Editing a minibinder against a bacterial toxin 50 domain-containing protein from Eubacteriales

Target sequence: MGHGYKGDTGHHHSITENLSSLTSSYDYYNGYFGKKGQGRDYVRNITSADPVKIAQDFYDKAAHGGIELPMSNGKGHYTKMKDGSILSYREVSSSDGTPAVEINIKKSTNHGGIKYQKIHFVKGR

Starting binder sequence: MKLKEAVKLLKELVKKYEKKKGKKLKFKIEKAGKTDLMKFVRFKINKDEYAIDLIIGEPYAIISKDGPGEDEMVVVEDTKKEIKKFLKELIEEV

Structure prediction before any mutation:
């Protein structure tokens, strides 16, 4: 059995097809979501009362219509989009323990201005 | 790329690095195996954990790092040339 589509629409999505659902829920400016975290511009923070729930929501929206498979280490999932973008989700990131989503557009043929980024979902009030 | 080839390549690159730099790495293959979806090699160098996920039926592999620092993921073509190129870069940064 092959990989199932995230969101199970039967239509294989490019990442750009999911952009409006993301931007309706999450701040987005100049190709980046959330606010700049520590270090490089591609490290982003999205703060919420329930980081796990919000990280899963973000990932579900970003990965909608992609082909999902589990990471071999059991720590999370990848999703391959039609354009070649790869999303990953980890509930507990190794770097700081927060839930994290990585948007990797390096092999994308059509990312619509979305940049490579690592988004940490941080507990706040 | 075949699982045994990936394991052999990884070991060769680590040994070559150790000889070139005159130092030993704390290198260990934690597990190499396969599922219906992928062939994989999980390994450690020093405190960092890595995986090579060779996705069955796809022309790409995903190489990841999980360690005390930043998590990383790279998508590469599933060819010996491209995987070797990235693994060499990865090992040089340890």
């Amino acid at each position: 059995m092959g990989h199932g589509y995230k969101g199970d629409t039967g239509h294989h999505h490019s990442i750009t097809e999911n952009l409006s659902s993301l931007t309706s829920s999450y701040d987005y400016y100049n190709g980046y979501f959330g606010k700049k975290g520590q270090g490089r511009d591609y490290v982003r923070n999205i703060t919420s009362a329930d980081p796990v729930k919000i990280a899963q929501d973000f990932y579900d929206k970003a990965a909608h219509g992609g082909i999902e498979l589990p990471m071999s280490n059991g720590k999370g999932h990848y999703t391959k989009m039609k354009d070649g973008s790869i999303l990953s989700y980890r509930e507990v990131s190794s770097s700081d323990g927060t839930p994290a989503v990585e948007i990797n557009i390096k092999k994308s043929t059509n990312h619509g201005g979305i940049k490579y980024q690592k988004i940490h979902f941080v507990k706040g009030r | 790329m075949k699982l045994k080839e990936a394991v052999k390549l990884l070991k060769e690159l680590v040994k070559k690095y150790e000889k070139k730099k005159g130092k030993k790495l704390k290198f260990k293959i934690e597990k190499a195996g396969k599922t219906d979806l992928m062939k994989f090699v999980r390994f450690k160098i020093n405190k960092d954990e890595y995986a090579i996920d060779l996705i069955i039926g796809e022309p790409y592999a995903i190489i990841s790092k999980d360690g005390p620092g930043e998590d990383e993921m790279v998508v590469v073509e599933d060819t010996k040339k491209e995987i070797k190129k990235f693994l060499k870069e990865l090992i040089e940064e340890v």

Every structure and every effect on binding described here came from computation, not experiment.

1. The first round made the edit Glu72Pro in the binder's fifth strand, where the glutamate only grazed the target's Arg90, Glu102 and Lys118. With proline, the binder ranked far below the starting design in predicted binding, so that design remained the incumbent. No reliable complex emerged. Proline lacks an amide hydrogen and restricts the backbone, so it may have distorted the strand.

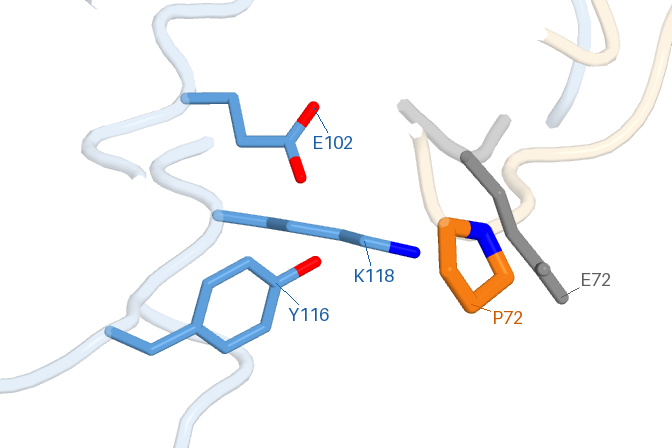
Glu72Pro overlaid on the earlier pose near Glu102, Tyr116 and Lys118, with the old side chain gray, the new one orange and target residues blue. Dashes in these pictures mark polar contacts in a single prediction; only those that persist from model to model count as bonds in the text.

2. Met73Ile changed the next residue, which lay against the target's Tyr78, Ile86, Ser88 and Glu102 and hydrogen-bonded through its backbone to Asn104. Predicted binding improved, and the variant became the incumbent. Isoleucine kept Tyr78, Ile86, Ser88 and Asn104, and its backbone now bonded to Glu102. The binder's Asp53 also settled against target Tyr78, and its Ile62 against Ile86. A compact, branched side chain probably suited both the strand and this partly hydrophobic patch.

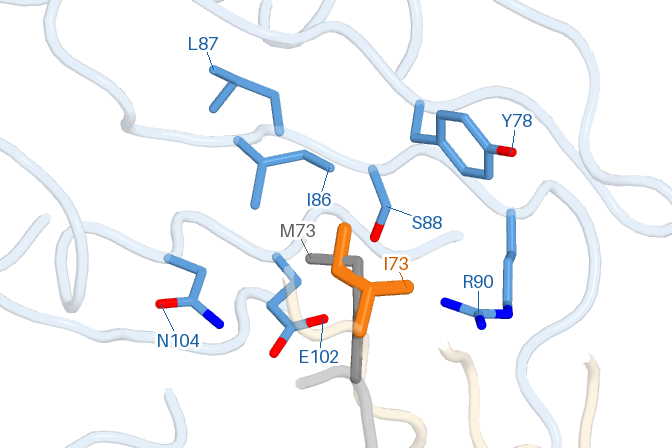
Met73Ile with target Tyr78, Ile86, Ser88, Glu102 and Asn104.

3. Asp53Ile replaced a third-strand aspartate that hydrogen-bonded to the target's Ser72, at both backbone and side chain, and to Tyr78. Binding was expected to fall sharply, and the edit was dropped. The variant could not be placed on the target with confidence. Isoleucine's side chain accepts no hydrogen bonds, which presumably left those polar groups unpartnered.

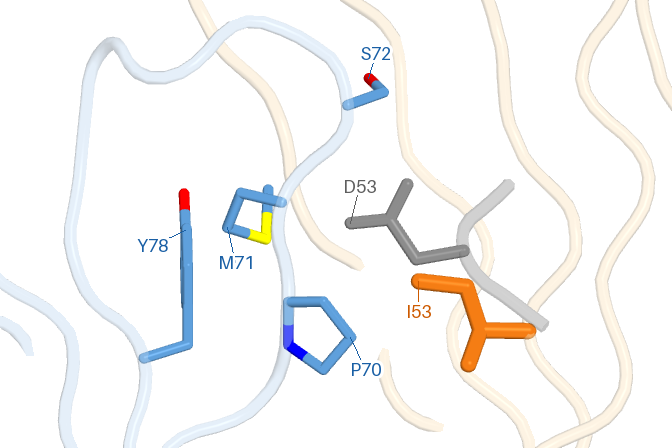
Asp53Ile with target Pro70, Met71, Ser72 and Tyr78.

4. Glu72Tyr altered the glutamate that brushed the target's Arg90, Glu102, Lys106, Tyr116 and Lys118. The round amounted to a predicted improvement, and tyrosine joined Ile73 in the incumbent. Its backbone bonded to target Arg90. The binder's Gly67 and Asp71 gained hydrogen bonds to target Ser94 and Ser95 respectively, and Asp66 reached Lys75. However, binder Glu70 lost target Lys118 and His120, and Asp71 lost a salt bridge to Arg90. The ring made no clear contact of its own, so the benefit may have come from repositioning its neighbors.

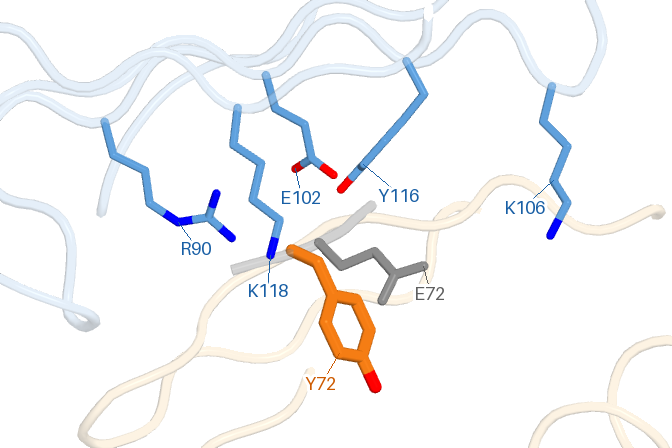
Glu72Tyr with target Arg90, Glu102, Lys106, Tyr116 and Lys118.

5. Asp71Ser shortened a fifth-strand residue that rested on the target's Arg90, hydrogen-bonded to the backbones and side chains of Ser94 and Ser95, and bonded through its own backbone to Lys118. In terms of predicted binding, the variant was inferior to the incumbent and was set aside. Serine kept the Lys118 bond but exchanged the rest for a bond to target Ser93. Its hydroxyl was apparently only a partial substitute for a carboxylate in this serine-rich loop.

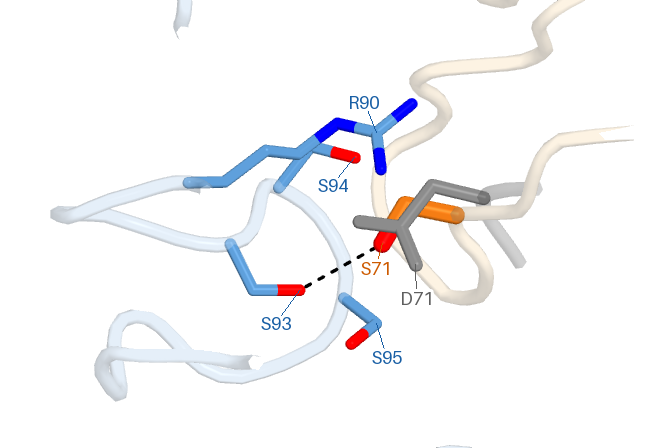
Asp71Ser with target Arg90, Ser93, Ser94 and Ser95.

6. Ile73Met restored the original residue, now beside Tyr72. The isoleucine had touched the target's Ile86 and Ser88, with backbone bonds to Glu102 and Asn104. The edit seemed to hurt modelled binding badly, and isoleucine stayed. Methionine added contact with target Tyr78 but lost the Glu102 bond, while the binder's Asp71 lost its bond to the side chain of target Ser95. As in round 2, the shorter, stiffer residue appeared to seat the strand better.

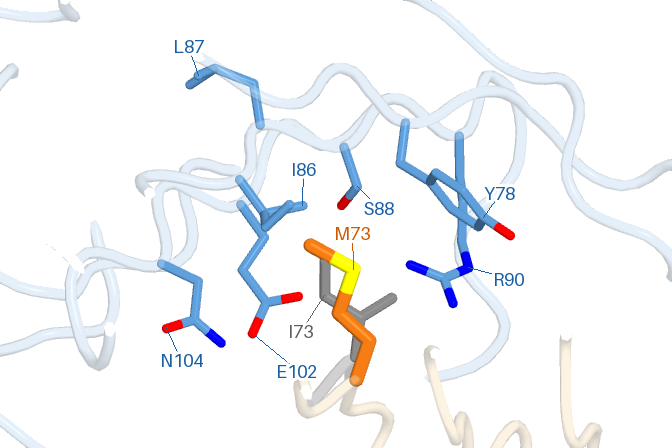
Ile73Met with target Tyr78, Ile86, Ser88, Glu102 and Asn104.

7. Ile62Gln changed a fourth-strand residue that leaned on the target's Tyr78. With glutamine, the binder ranked far below the incumbent in predicted binding and was discarded. No dependable pose was found. A flexible, polar amide was probably a poor replacement for hydrocarbon against the aromatic ring.

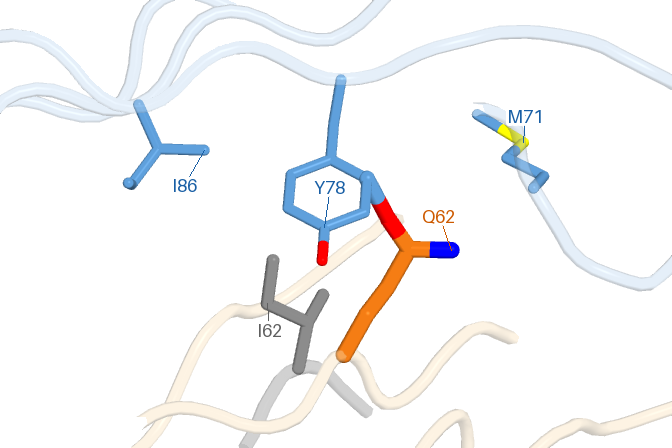
Ile62Gln with target Met71, Tyr78 and Ile86.

8. Tyr72Phe removed the hydroxyl from a residue whose only clear contact was its backbone bond to the target's Arg90. Predicted binding weakened greatly, and tyrosine was retained. The backbone bond survived, but the binder's Asp71 lost its bonds to target Ser95, and Val75 lost contact with Lys107. Binder Glu70 gained a salt bridge to target Lys118. The hydroxyl may have helped to position the strand, although no direct contact explained its importance.

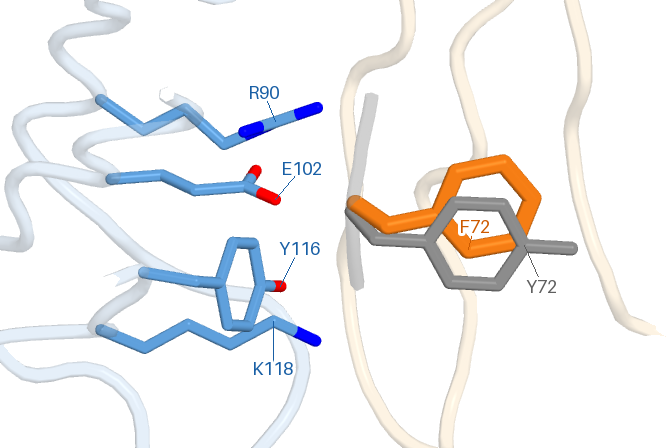
Tyr72Phe with target Arg90, Glu102, Tyr116 and Lys118.

9. Leu37Val trimmed a binder loop residue that lay against the target's Leu69 and Pro70. Binding was expected to stay about level with the incumbent, which kept leucine. Valine still met Leu69 but no longer reached Pro70, suggesting that the proline contact contributed little.

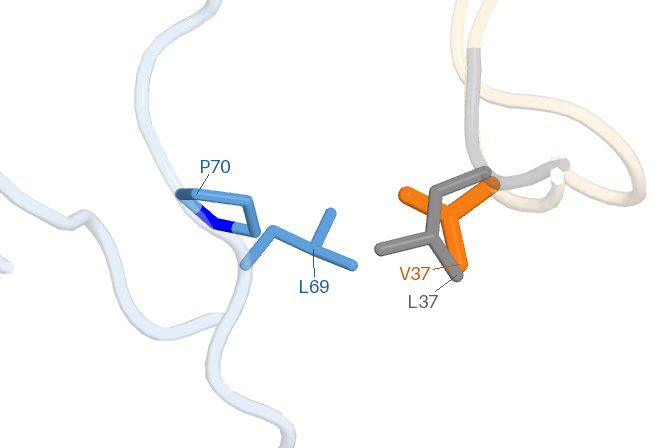
Leu37Val with target Leu69 and Pro70.

10. Asp71Leu replaced the aspartate that engaged the target's Arg90, Ser94, Ser95 and Lys118. The result was a large predicted setback, and aspartate stayed. The modelled complex became unreliable. Leucine has a similar branched shape but no side-chain oxygens, so it likely offered the serine loop even less than serine had.

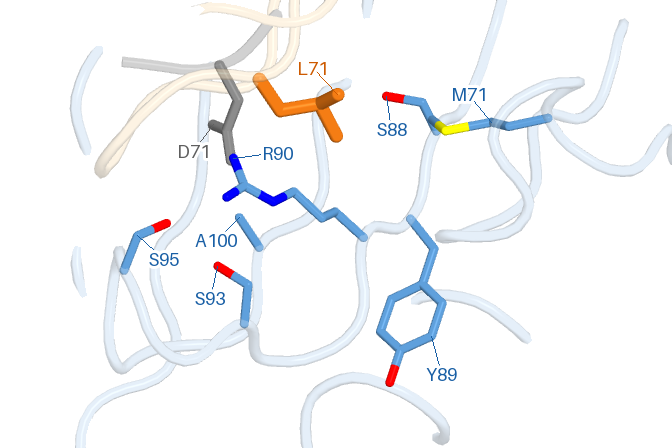
Asp71Leu with target Met71, Ser88, Arg90, Ser93 and Ser95.

11. Asp53Trp put an indole in place of the carboxylate bonded to the target's Ser72 and Tyr78. As a binder, the variant was predicted to be far inferior to the incumbent, and it was rejected. It had no trustworthy pose. Crowding may have contributed, but the smaller isoleucine had fared similarly, making the lost hydrogen bonds the likelier common cause.

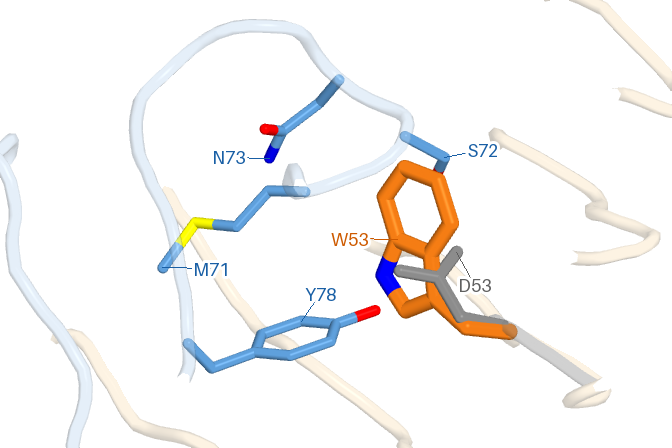
Asp53Trp overlaid on the earlier pose near target Met71, Ser72, Asn73 and Tyr78.

12. Asp66Phe changed a fourth-strand aspartate that formed a salt bridge with the target's Arg90, hydrogen-bonded to Asn73 and touched Lys75. The edit appeared very harmful to modelled binding and was not kept. Phenylalanine lay against target Met71 and Arg90 without those polar links. The binder's Ile55 gained contact with target Tyr78, but Asp53 and Asp71 lost bonds to the backbones of Ser72 and Ser95 respectively. Nonpolar contact apparently could not replace charge pairing at this basic site.

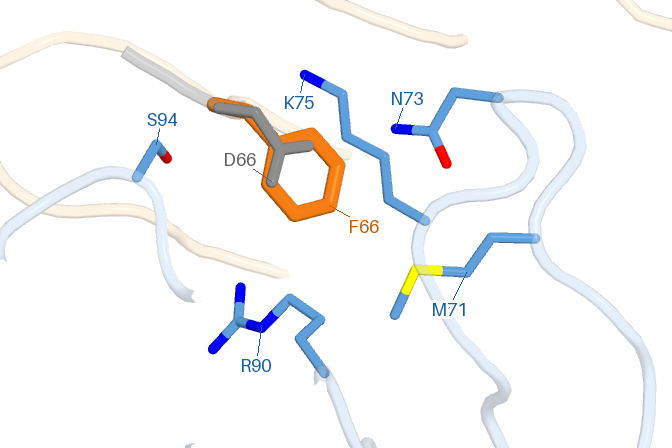
Asp66Phe with target Met71, Asn73, Lys75 and Arg90.

13. Phe40Gln replaced a second-strand ring that covered the target's Ser72. With glutamine, predicted binding ranked far below that of the incumbent, so phenylalanine remained. No convincing complex was obtained. The ring may have sheltered the bonds between binder Asp53 and target Ser72, or supported the binder's fold, but its modest contact alone did not explain so large an effect.

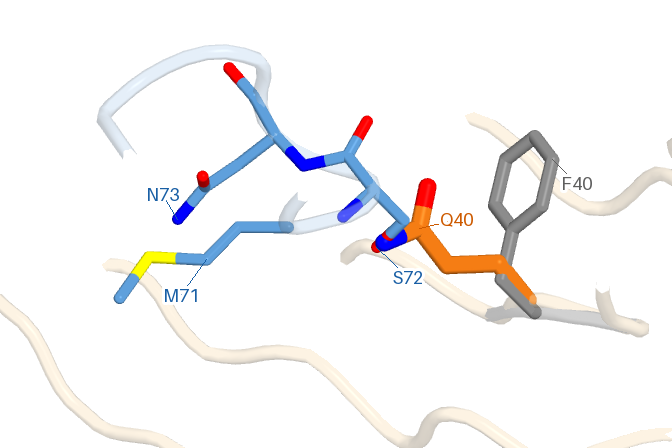
Phe40Gln overlaid on the earlier pose near target Met71, Ser72 and Asn73.

14. Tyr60Glu altered a fourth-strand tyrosine that rested against the target's Lys80. Predicted binding improved, and the new incumbent carried Glu60 along with Tyr72 and Ile73. The glutamate formed a salt bridge with Lys80, already a partner of the binder's Glu58. A complementary charge probably suited the lysine better than an aromatic ring had.

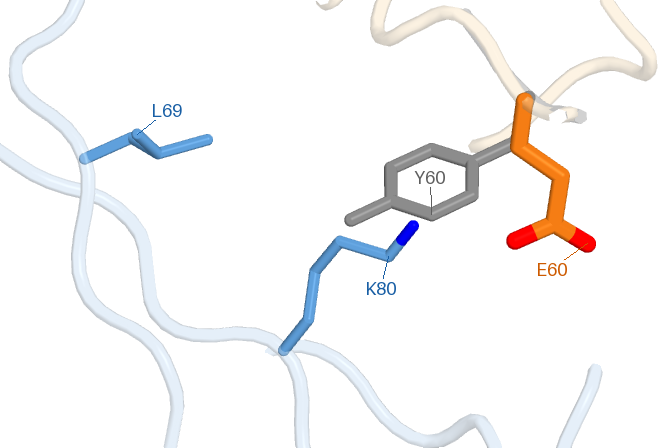
Tyr60Glu with target Leu69 and Lys80.

15. Ile73Tyr enlarged the residue that sat on the target's Ile86 and Ser88 and bonded through its backbone to Glu102 and Asn104. Binding was expected to drop steeply, and the incumbent stood. Tyrosine touched more of the target, including Tyr78, and hydrogen-bonded to the backbones of Ile86, Ser88 and Glu102. Yet its own backbone bond to Glu102 disappeared, as did the bonds from binder Asp53 to target Tyr78 and the Ser72 backbone, and from binder Lys65 to Arg90. The bulky ring probably gained its contacts by displacing more valuable ones.

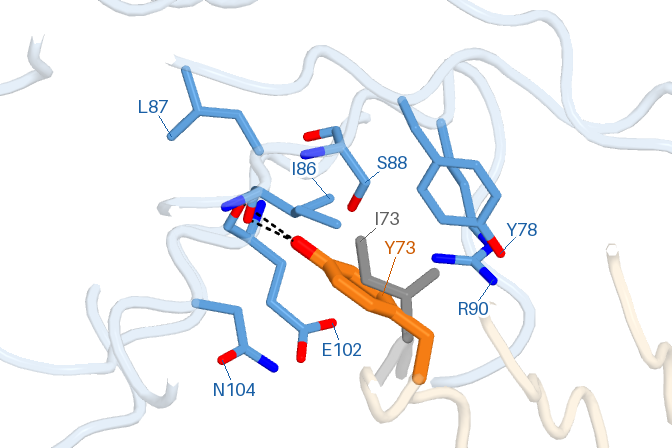
Ile73Tyr with target Tyr78, Ile86, Ser88, Glu102 and Asn104.

16. Asp66Ser substituted a small, neutral residue for the aspartate that engaged the target's Asn73, Lys75 and Arg90. This amounted to a large predicted setback, and aspartate was kept. Serine hydrogen-bonded to Asn73 and Arg90, but the salt bridge and the Lys75 contact were gone. The binder's Asp71 also lost the target's Ser95 backbone, although Glu70 paired with Lys118. Taken with the phenylalanine variant, this suggested that the site needed negative charge as well as polarity.

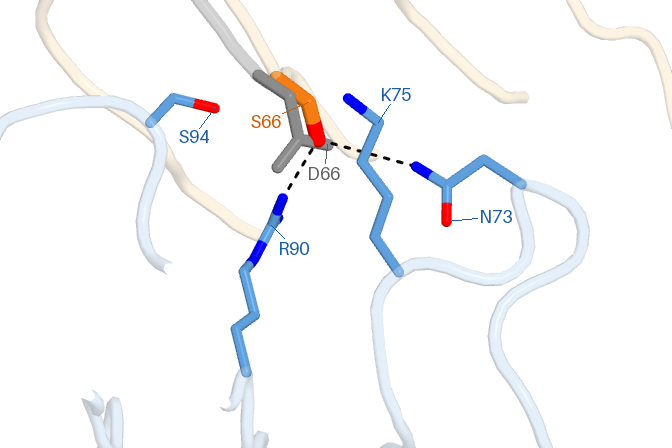
Asp66Ser with target Asn73, Lys75, Arg90 and Ser94.

The best design overall combined Tyr60Glu, Glu72Tyr and Met73Ile. It was predicted to bind far better than the starting design, and its interface was modelled with confidence.

Final binder sequence: MKLKEAVKLLKELVKKYEKKKGKKLKFKIEKAGKTDLMKFVRFKINKDEYAIDLIIGEPEAIISKDGPGEDYIVVVEDTKKEIKKFLKELIEEV

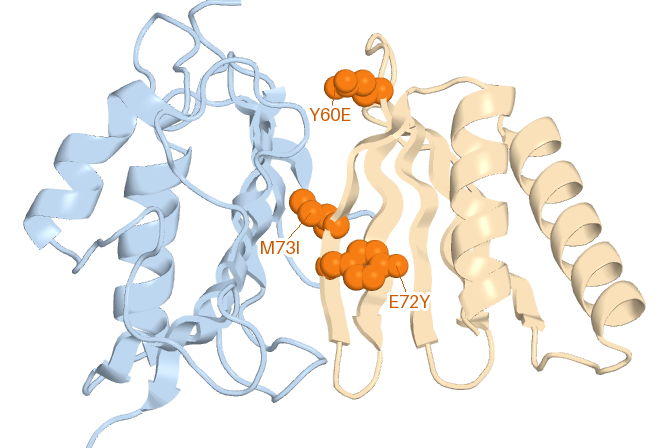
The final complex, with the target pale blue, the binder pale orange and the side chains that differ from the start shown as orange spheres.

The predictions favored a binder with carboxylates around a compact hydrophobic patch. Asp53 served the target's Ser72 and Tyr78, Asp66 its Asn73 and Arg90, Asp71 its Ser94–Ser95 loop, and Glu60 its Lys80. The target's Tyr78, Ile86 and Ser88 surface was best met by the branched, nonpolar Ile62 and Ile73. The binder also did best with phenylalanine at position 40 and tyrosine, hydroxyl included, at 72, while position 37 accepted leucine or valine.

The predictions argued against neutralizing those aspartates, placing glutamine at binder position 40 or 62, putting proline or phenylalanine at 72, and using a longer or bulkier residue at 73. Extra contacts at one position were a poor trade when they cost hydrogen bonds elsewhere in the interface.